Substitutions in an antibody against a UPF0102 protein

The target is UPF0102 protein A3F83_14670 from Candidatus Glassbacteria, whose residues appear without a prefix: MSYRQRKGLDSERAAAEYLGAQGFEILERRYRFGHKEIDLVARKNELVVFVEVKSRGSAVFGPAELSLRERQRKNLVEAAGGYLLEKGIAGPECSYRFDVILFHPPDNSGKVRLEHIPDAFRA

The starting antibody Fv has heavy (H:) and light (L:) chains, each numbered sequentially: VH: QVQLQQSGPELVKPGASVKISCKASGYISSILIISWVKQRPGEGPEWIGRILPSLGITSSTGKFKDKATLTADKSSNTAYIHLSSLTSEDSAVYFCARSIRDFALGYWGQGTTLTVSS VL: DIQMTQSPASLSASVGEAVTITCRLSENVGSYVAWYQQKQGKSPQLLVYRASTLAEGVPSRFSGSGSGTQFSLKINSLQPEDFGTYYCQHTYRAPTTFGGGTKLEIK

Predicted complex (target, then binder):
Amino acid sequence: MSYRQRKGLDSERAAAEYLGAQGFEILERRYRFGHKEIDLVARKNELVVFVEVKSRGSAVFGPAELSLRERQRKNLVEAAGGYLLEKGIAGPECSYRFDVILFHPPDNSGKVRLEHIPDAFRA
Amino acid sequence: QVQLQQSGPELVKPGASVKISCKASGYISSILIISWVKQRPGEGPEWIGRILPSLGITSSTGKFKDKATLTADKSSNTAYIHLSSLTSEDSAVYFCARSIRDFALGYWGQGTTLTVSS
Amino acid sequence: DIQMTQSPASLSASVGEAVTITCRLSENVGSYVAWYQQKQGKSPQLLVYRASTLAEGVPSRFSGSGSGTQFSLKINSLQPEDFGTYYCQHTYRAPTTFGGGTKLEIK
Repeated sequence: MSYRQRKGLDSERAAAEYLGAQGFEILERRYRFGHKEIDLVARKNELVVFVEVKSRGSAVFGPAELSLRERQRKNLVEAAGGYLLEKGIAGPECSYRFDVILFHPPDNSGKVRLEHIPDAFRA
Repeated sequence: QVQLQQSGPELVKPGASVKISCKASGYISSILIISWVKQRPGEGPEWIGRILPSLGITSSTGKFKDKATLTADKSSNTAYIHLSSLTSEDSAVYFCARSIRDFALGYWGQGTTLTVSS
Repeated sequence: DIQMTQSPASLSASVGEAVTITCRLSENVGSYVAWYQQKQGKSPQLLVYRASTLAEGVPSRFSGSGSGTQFSLKINSLQPEDFGTYYCQHTYRAPTTFGGGTKLEIK
């Protein structure tokens, strides 16, 4: 397991722990639908949440970076649809949402900071 | 309570295409999944596929891969089945149905009769 | 595809009798079987899902049972309105399939 893979798993584990503390049950980790992947699938009451976990770095942003973000959103939407069609959660009492959990670079104290963006986008 | 209203009967010639609609109405506060089912006279139902209109994602049987295309208009909660290259074997009643828990088909449209006749 | 074998293909019974319809599957589907009633010229209507859960509004004389590869629908104390064709369906995975049907005639 590479360093980058281990760092990604640590972020996903921290996001899952955060969601658990917020009352969510983690239903899936790294759910795959074809070649597409959802970092976390969680549920609270009648709400199913598809979560993308991101780490913010000092990367240069431009038109290509914006296009990749849109492509990532489209892939997440497709994988979420696959999950809903596969797992039988459909029913009059269920709803779904797309969230982002963003890990910011450490502040001056060295603390890693987490930002939960509920309902980050609509499909 | 959800209601499904399908478009009216179709009489077409072999080789033609047809588009059948299924409009969901009533209280829809949750996930809507619409299945399409074919039933020929004297035969049992045959599942074609299903669509999640809000996301436009489909799942279907390979048997209908080149025959049927499922689409939807999420703004109107309307699902469509497009049937192409029609033959007499495609003559049937086509139902739409909404999934409830565990993909059971809890709500059914009235059916659309398709007749392919030369 | 999961194959479903429904039996009997047809059945005659009197009002007040009990009947049982069975469905056998080529694979273990847990409890993911549904049962439908279809009157001639009408859409199917859901009776039972997840093997044994009655759908809303279905009379208590209907009951479902089974798990794995064998499932049953029982109708106690048949009423005249129960005639029609009955289908099982697995809902375990796509493609979902239906049984061949059981035509129930009331004597």

All structures and binding outcomes here are computed predictions, with no affinity measurements behind them.

Could H:I31F/L52P give the binder a tighter hold on the target? H:Ile31 in CDR-H1 touches Leu84, Ala90, Cys94 and Tyr96, and H:Leu52 in CDR-H2 rests on Leu84 and Leu85. No, the predicted hold is far looser, and no reliable pose emerges. The ring may crowd its site, or proline may distort CDR-H2.

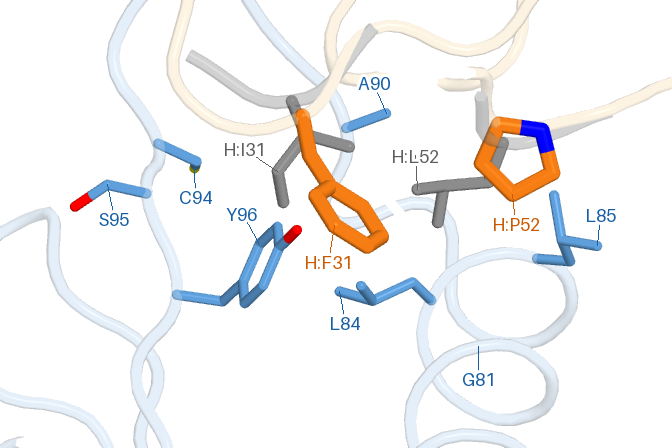
H:I31F/L52P laid onto the earlier pose near Leu84, Leu85 and Cys94, with old side chains gray, new ones orange and target residues blue. Here and below, any dashes link polar atoms that lie close in one sampled model; the description keeps to bonds found in a majority of the models.

Is there any binding penalty from H:L52I/I100V? H:Leu52 lies against Leu84 and Leu85, while H:Ile100 in CDR-H3 only grazes Ala90. Yes, a large predicted penalty, with the placement left uncertain. Since position 100 contributes little contact, isoleucine's different branching at 52 is the likelier cause.

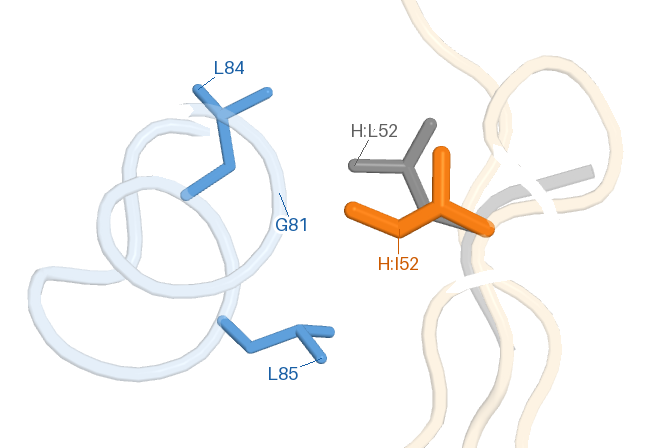
H:L52I beside Gly81, Leu84 and Leu85.

Does H:S29K/S30R/I31A weaken or strengthen the association? In CDR-H1, H:Ser29 has no lasting contact, H:Ser30 hydrogen-bonds to the Gly91 and Pro92 backbone, and H:Ile31 sits among Leu84, Ala90, Cys94 and Tyr96. It is predicted to strengthen it, and this variant becomes the working design. H:Lys29 lies along Glu93 and Cys94, H:Arg30 hydrogen-bonds to Tyr96 despite nearby Arg122, and H:Ala31 touches Cys94. H:Tyr27 also gains a hydrogen bond to Glu93, and H:Arg98 to the Pro92 backbone. Longer polar side chains plausibly reach more of this surface, though the credit cannot be divided.

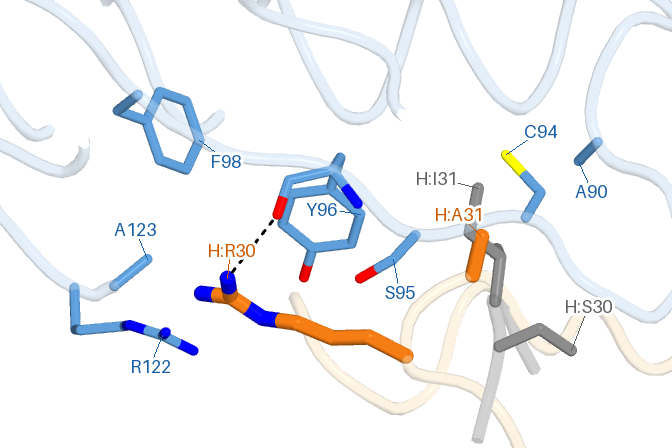
H:S30R/I31A near Cys94, Tyr96 and Arg122.

H:Leu55 in CDR-H2 nestles against Val77 and Tyr96. What is the predicted consequence of H:L55V? Decline, and a steep one, with no dependable pose. Valine is probably too short to bridge these hydrophobic side chains.

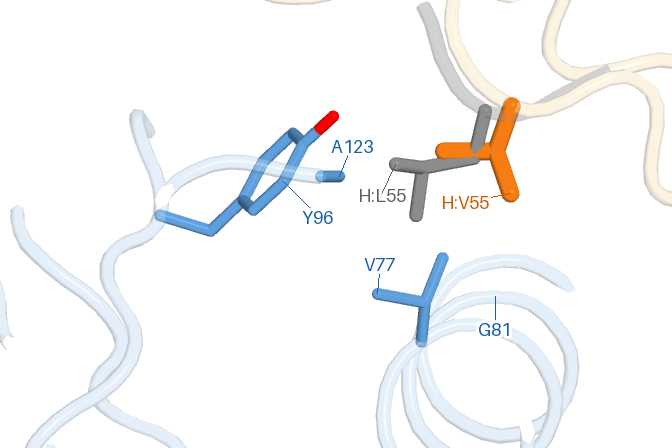
H:L55V near Val77 and Tyr96.

Is H:I33Y/R101Q better, worse or the same as the working design? H:Ile33 in CDR-H1 touches Leu85, and H:Arg101 in CDR-H3 forms a salt bridge with Glu46, close to Arg43. Far worse, by prediction, and the complex cannot be placed with confidence. Tyrosine may be too bulky, and neutral glutamine cannot form the salt bridge. Either could be responsible.

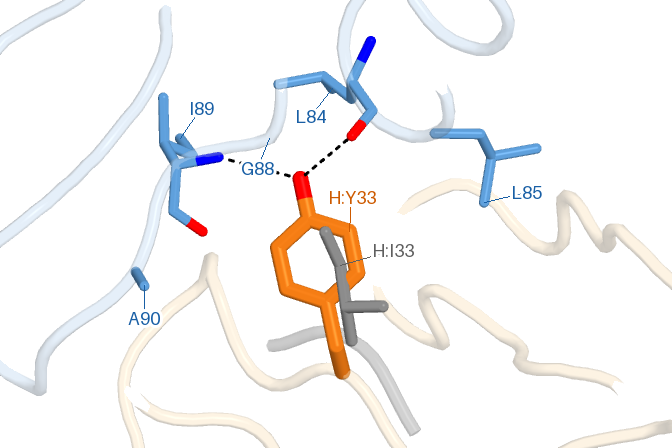
H:I33Y near Leu84, Leu85 and Ala90.

H:Ile100 now leans on Pro92, while L:Thr91 in CDR-L3 has no steady contact. What is the verdict on H:I100M/L:T91N? Beneficial in the prediction, so both substitutions are carried forward. H:Met100 merely brushes Ala90, and L:Asn91 stays off the target. H:Arg101 gains contact with Ile89, while H:Arg98 loses its bond to Pro92. These contacts do not explain the gain.

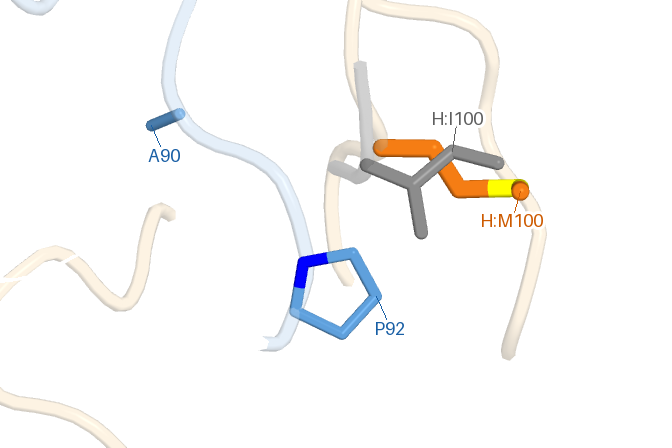
H:I100M near Ala90 and Pro92.

Could H:I57S tighten the hold, given that H:Ile57 in CDR-H2 touches Glu78, Gly81 and Leu85? Yes, a tighter hold is predicted, and serine joins the working design. H:Ser57 touches only Gly81, and H:Met100 settles against Pro92. A small polar residue may let the loop sit more comfortably on the helix, without a greasy group beside charged Glu78.

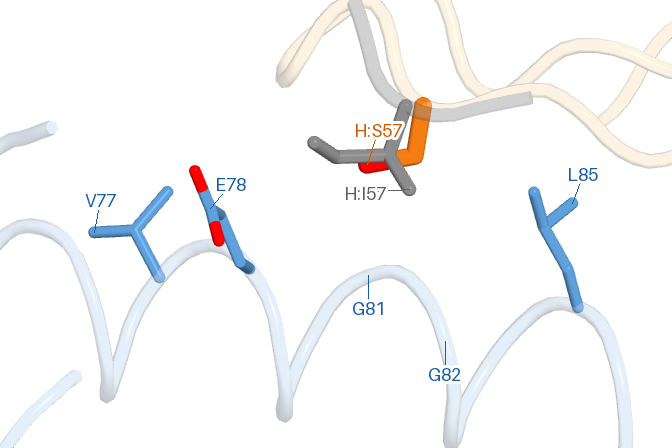
H:I57S near Glu78, Gly81 and Leu85.

Does H:R50N/L52V carry a binding penalty? In CDR-H2, H:Arg50 lies against Leu85 and hydrogen-bonds to its backbone, while H:Leu52 touches Leu84 and Leu85. Yes, a penalty is predicted. H:Val52 still meets both leucines, but H:Asn50 hardly reaches Leu85. The H:Ala31 backbone bond to Cys94 and the H:Arg101 salt bridge also disappear. Shorter side chains here may loosen the whole interface.

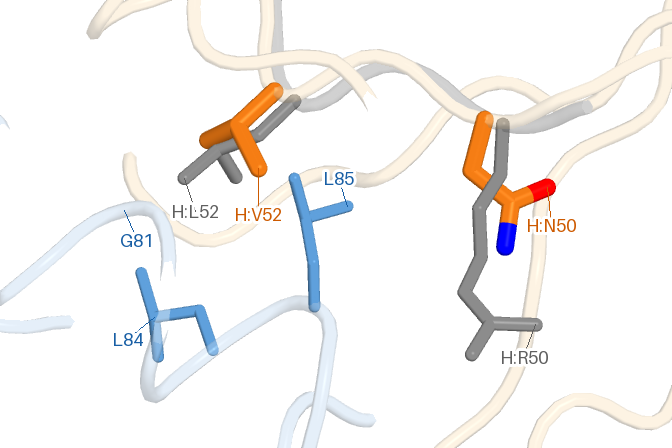
H:R50N/L52V beside Leu84 and Leu85.

H:Ile33 presses on Leu85. Does H:I33A weaken or strengthen the association? It greatly weakens the modelled association. H:Ala33 only skims Pro92, H:Tyr27 leaves Glu93, and H:Leu55 leaves Val77. Isoleucine's hydrophobic bulk probably helps seat both loops, and a methyl group cannot replace it.

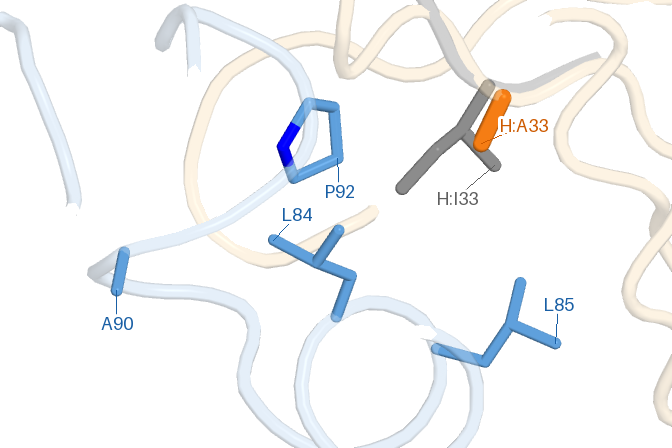
H:I33A near Leu85, Ala90 and Pro92.

H:Ser54 in CDR-H2 rests against Tyr96 and hydrogen-bonds to it. What binding consequence does H:S54T have? None, as predicted, so serine stays. H:Thr54 keeps both interactions, though H:Leu55 loses Val77. The shared hydroxyl seems to do the work, with the extra methyl adding little.

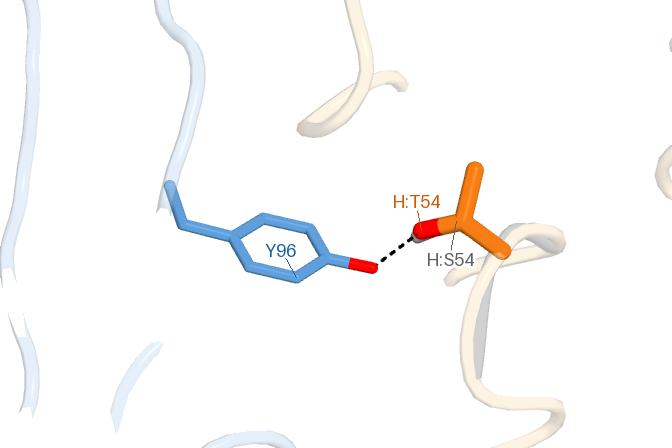
H:S54T beside Tyr96.

H:Met100 lies against Pro92. Is the reversion H:M100I better, worse or the same for binding? About the same in the prediction, and methionine is retained. H:Ile100 touches Glu93, and H:Ile33 and H:Ser99 pick up Pro92, while H:Tyr27 loses Glu93 and H:Arg101 loses Ile89. These shifts may cancel, and they caution against crediting methionine alone for the earlier gain.

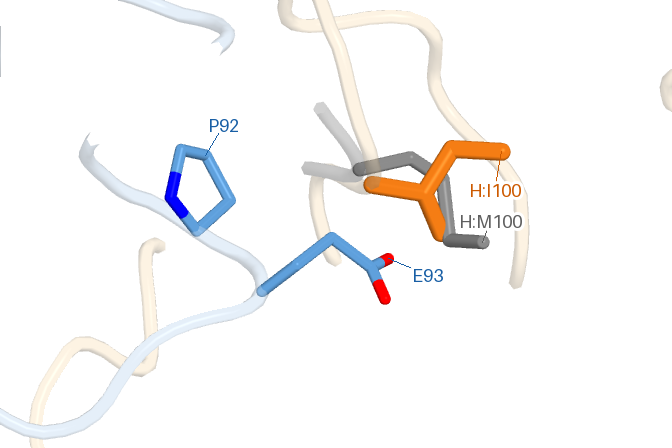
H:M100I near Pro92 and Glu93.

What is the verdict on H:L55Y/S99Y, where H:Leu55 contacts Val77 and Tyr96 and H:Ser99 in CDR-H3 scarcely meets Ala90? Strongly detrimental by prediction, with no trustworthy pose. Either aromatic ring could be too large for its site.

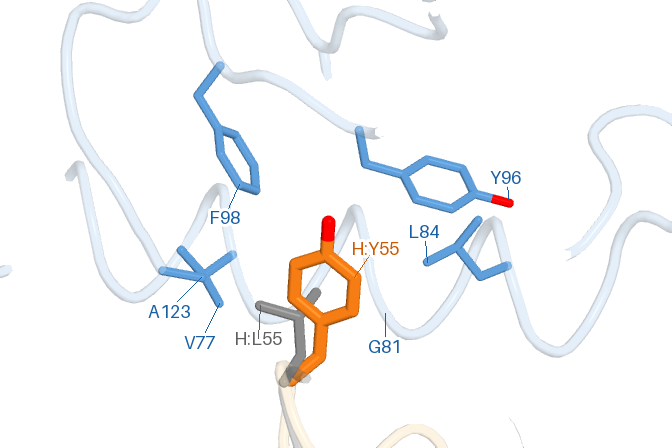
H:L55Y near Val77, Gly81 and Tyr96.

Could H:L55I, replacing the same leucine on Val77 and Tyr96, give a tighter hold? No, the predicted hold stays similar, and leucine remains. H:Ile55 keeps both partners and adds Gly81, while hydrogen bonds from H:Tyr27 to Glu93 and H:Arg101 to Ile89 lapse. Since isoleucine is tolerated and valine is not, size appears to matter more than branching here.

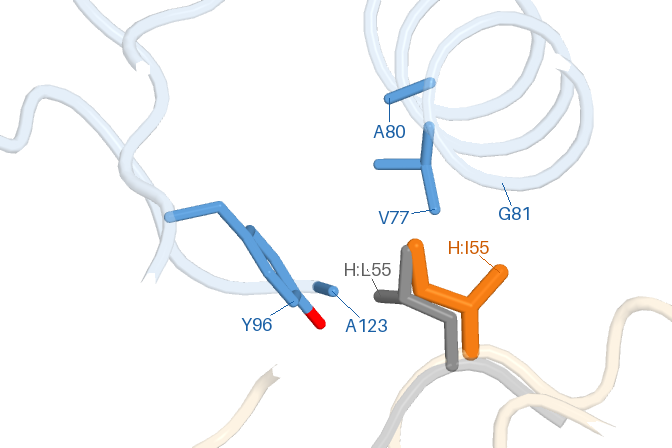
H:L55I near Val77, Gly81 and Tyr96.

Is any penalty expected from H:L52V/S57A/S99F? H:Leu52 touches Leu84 and Leu85, H:Ser57 touches Gly81, and H:Ser99 grazes Ala90. Yes, a heavy one is predicted. H:Val52 and H:Ala57 keep the same partners, and H:Phe99 spreads over Gly88, Ala90 and Gly91. However, the H:Arg101 salt bridge and the H:Tyr27 hydrogen bond are lost. The ring may displace CDR-H3, although valine at 52 also accompanied an earlier decline.

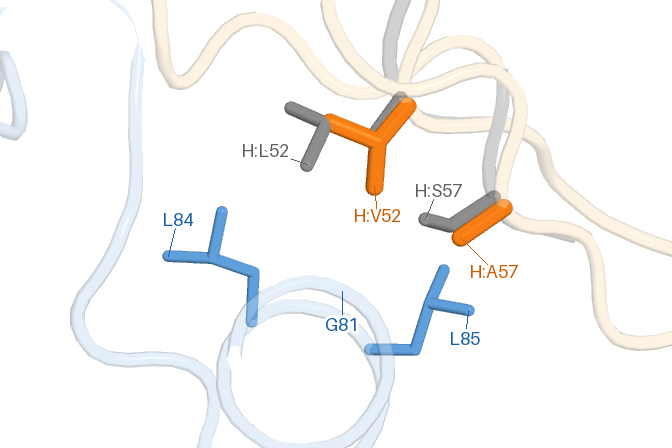
H:L52V/S57A near Gly81, Leu84 and Leu85.

With H:Leu52 on Leu84 and Leu85, and H:Ser99 just reaching Ala90, does H:L52F/S99G weaken or strengthen the association? It sharply weakens the predicted association, leaving the pose unresolved. Phenylalanine may overfill the space against the helix, or glycine may make CDR-H3 too flexible.

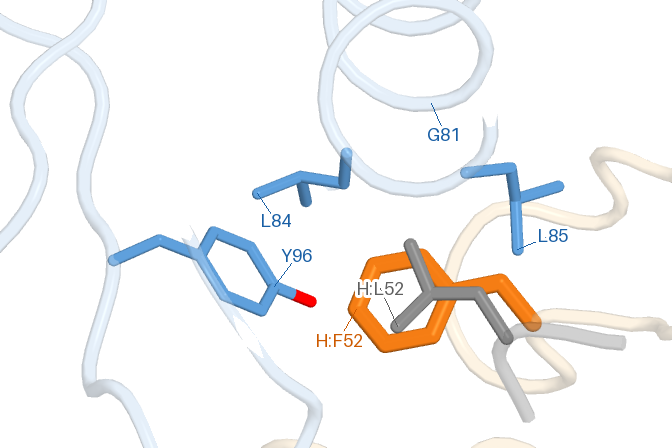
H:L52F near Leu84, Leu85 and Tyr96.

The best design combines H:S29K/S30R/I31A/I57S/I100M with L:T91N. It has a confidently modelled interface and is predicted to bind far better than the start: VH: QVQLQQSGPELVKPGASVKISCKASGYIKRALIISWVKQRPGEGPEWIGRILPSLGSTSSTGKFKDKATLTADKSSNTAYIHLSSLTSEDSAVYFCARSMRDFALGYWGQGTTLTVSS VL: DIQMTQSPASLSASVGEAVTITCRLSENVGSYVAWYQQKQGKSPQLLVYRASTLAEGVPSRFSGSGSGTQFSLKINSLQPEDFGTYYCQHNYRAPTTFGGGTKLEIK

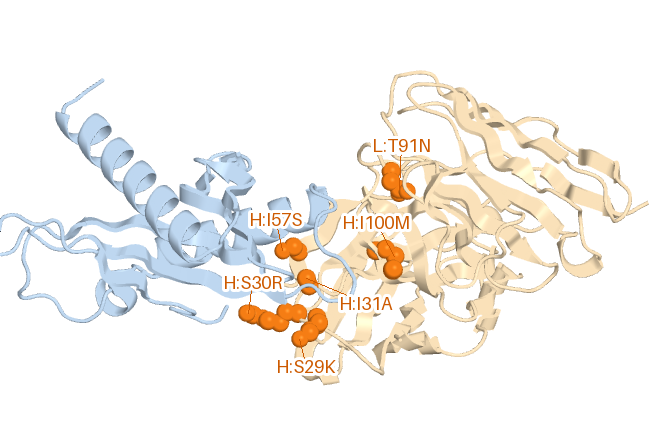
The final complex, with the target pale blue, the binder pale orange and side chains that differ from the start as orange spheres.

Against this target, the predictions favor a heavy-chain interface built on medium-sized aliphatic side chains: H:Ile33 and H:Leu52 on the Leu84–Leu85 patch, and leucine or isoleucine at H:55 on Val77 and Tyr96. They favor a small hydroxyl residue at H:54 for Tyr96 and serine at H:57 against Gly81. Along Glu93 to Tyr96, they prefer H:Lys29, H:Arg30 and H:Ala31 as a set. The best design also keeps H:Arg50 bonded to the Leu85 backbone, H:Arg101 paired with Glu46, and H:Asp102 and H:Phe103 against Gly88, though none of these is tested alone. H:100 accepts methionine or isoleucine.

The clearest things to avoid are shrinking H:33 or H:55. Every variant that replaces H:Leu52 or H:Ser99, or introduces an aromatic ring, is also predicted to bind worse, but each carries other substitutions, so those warnings are less certain.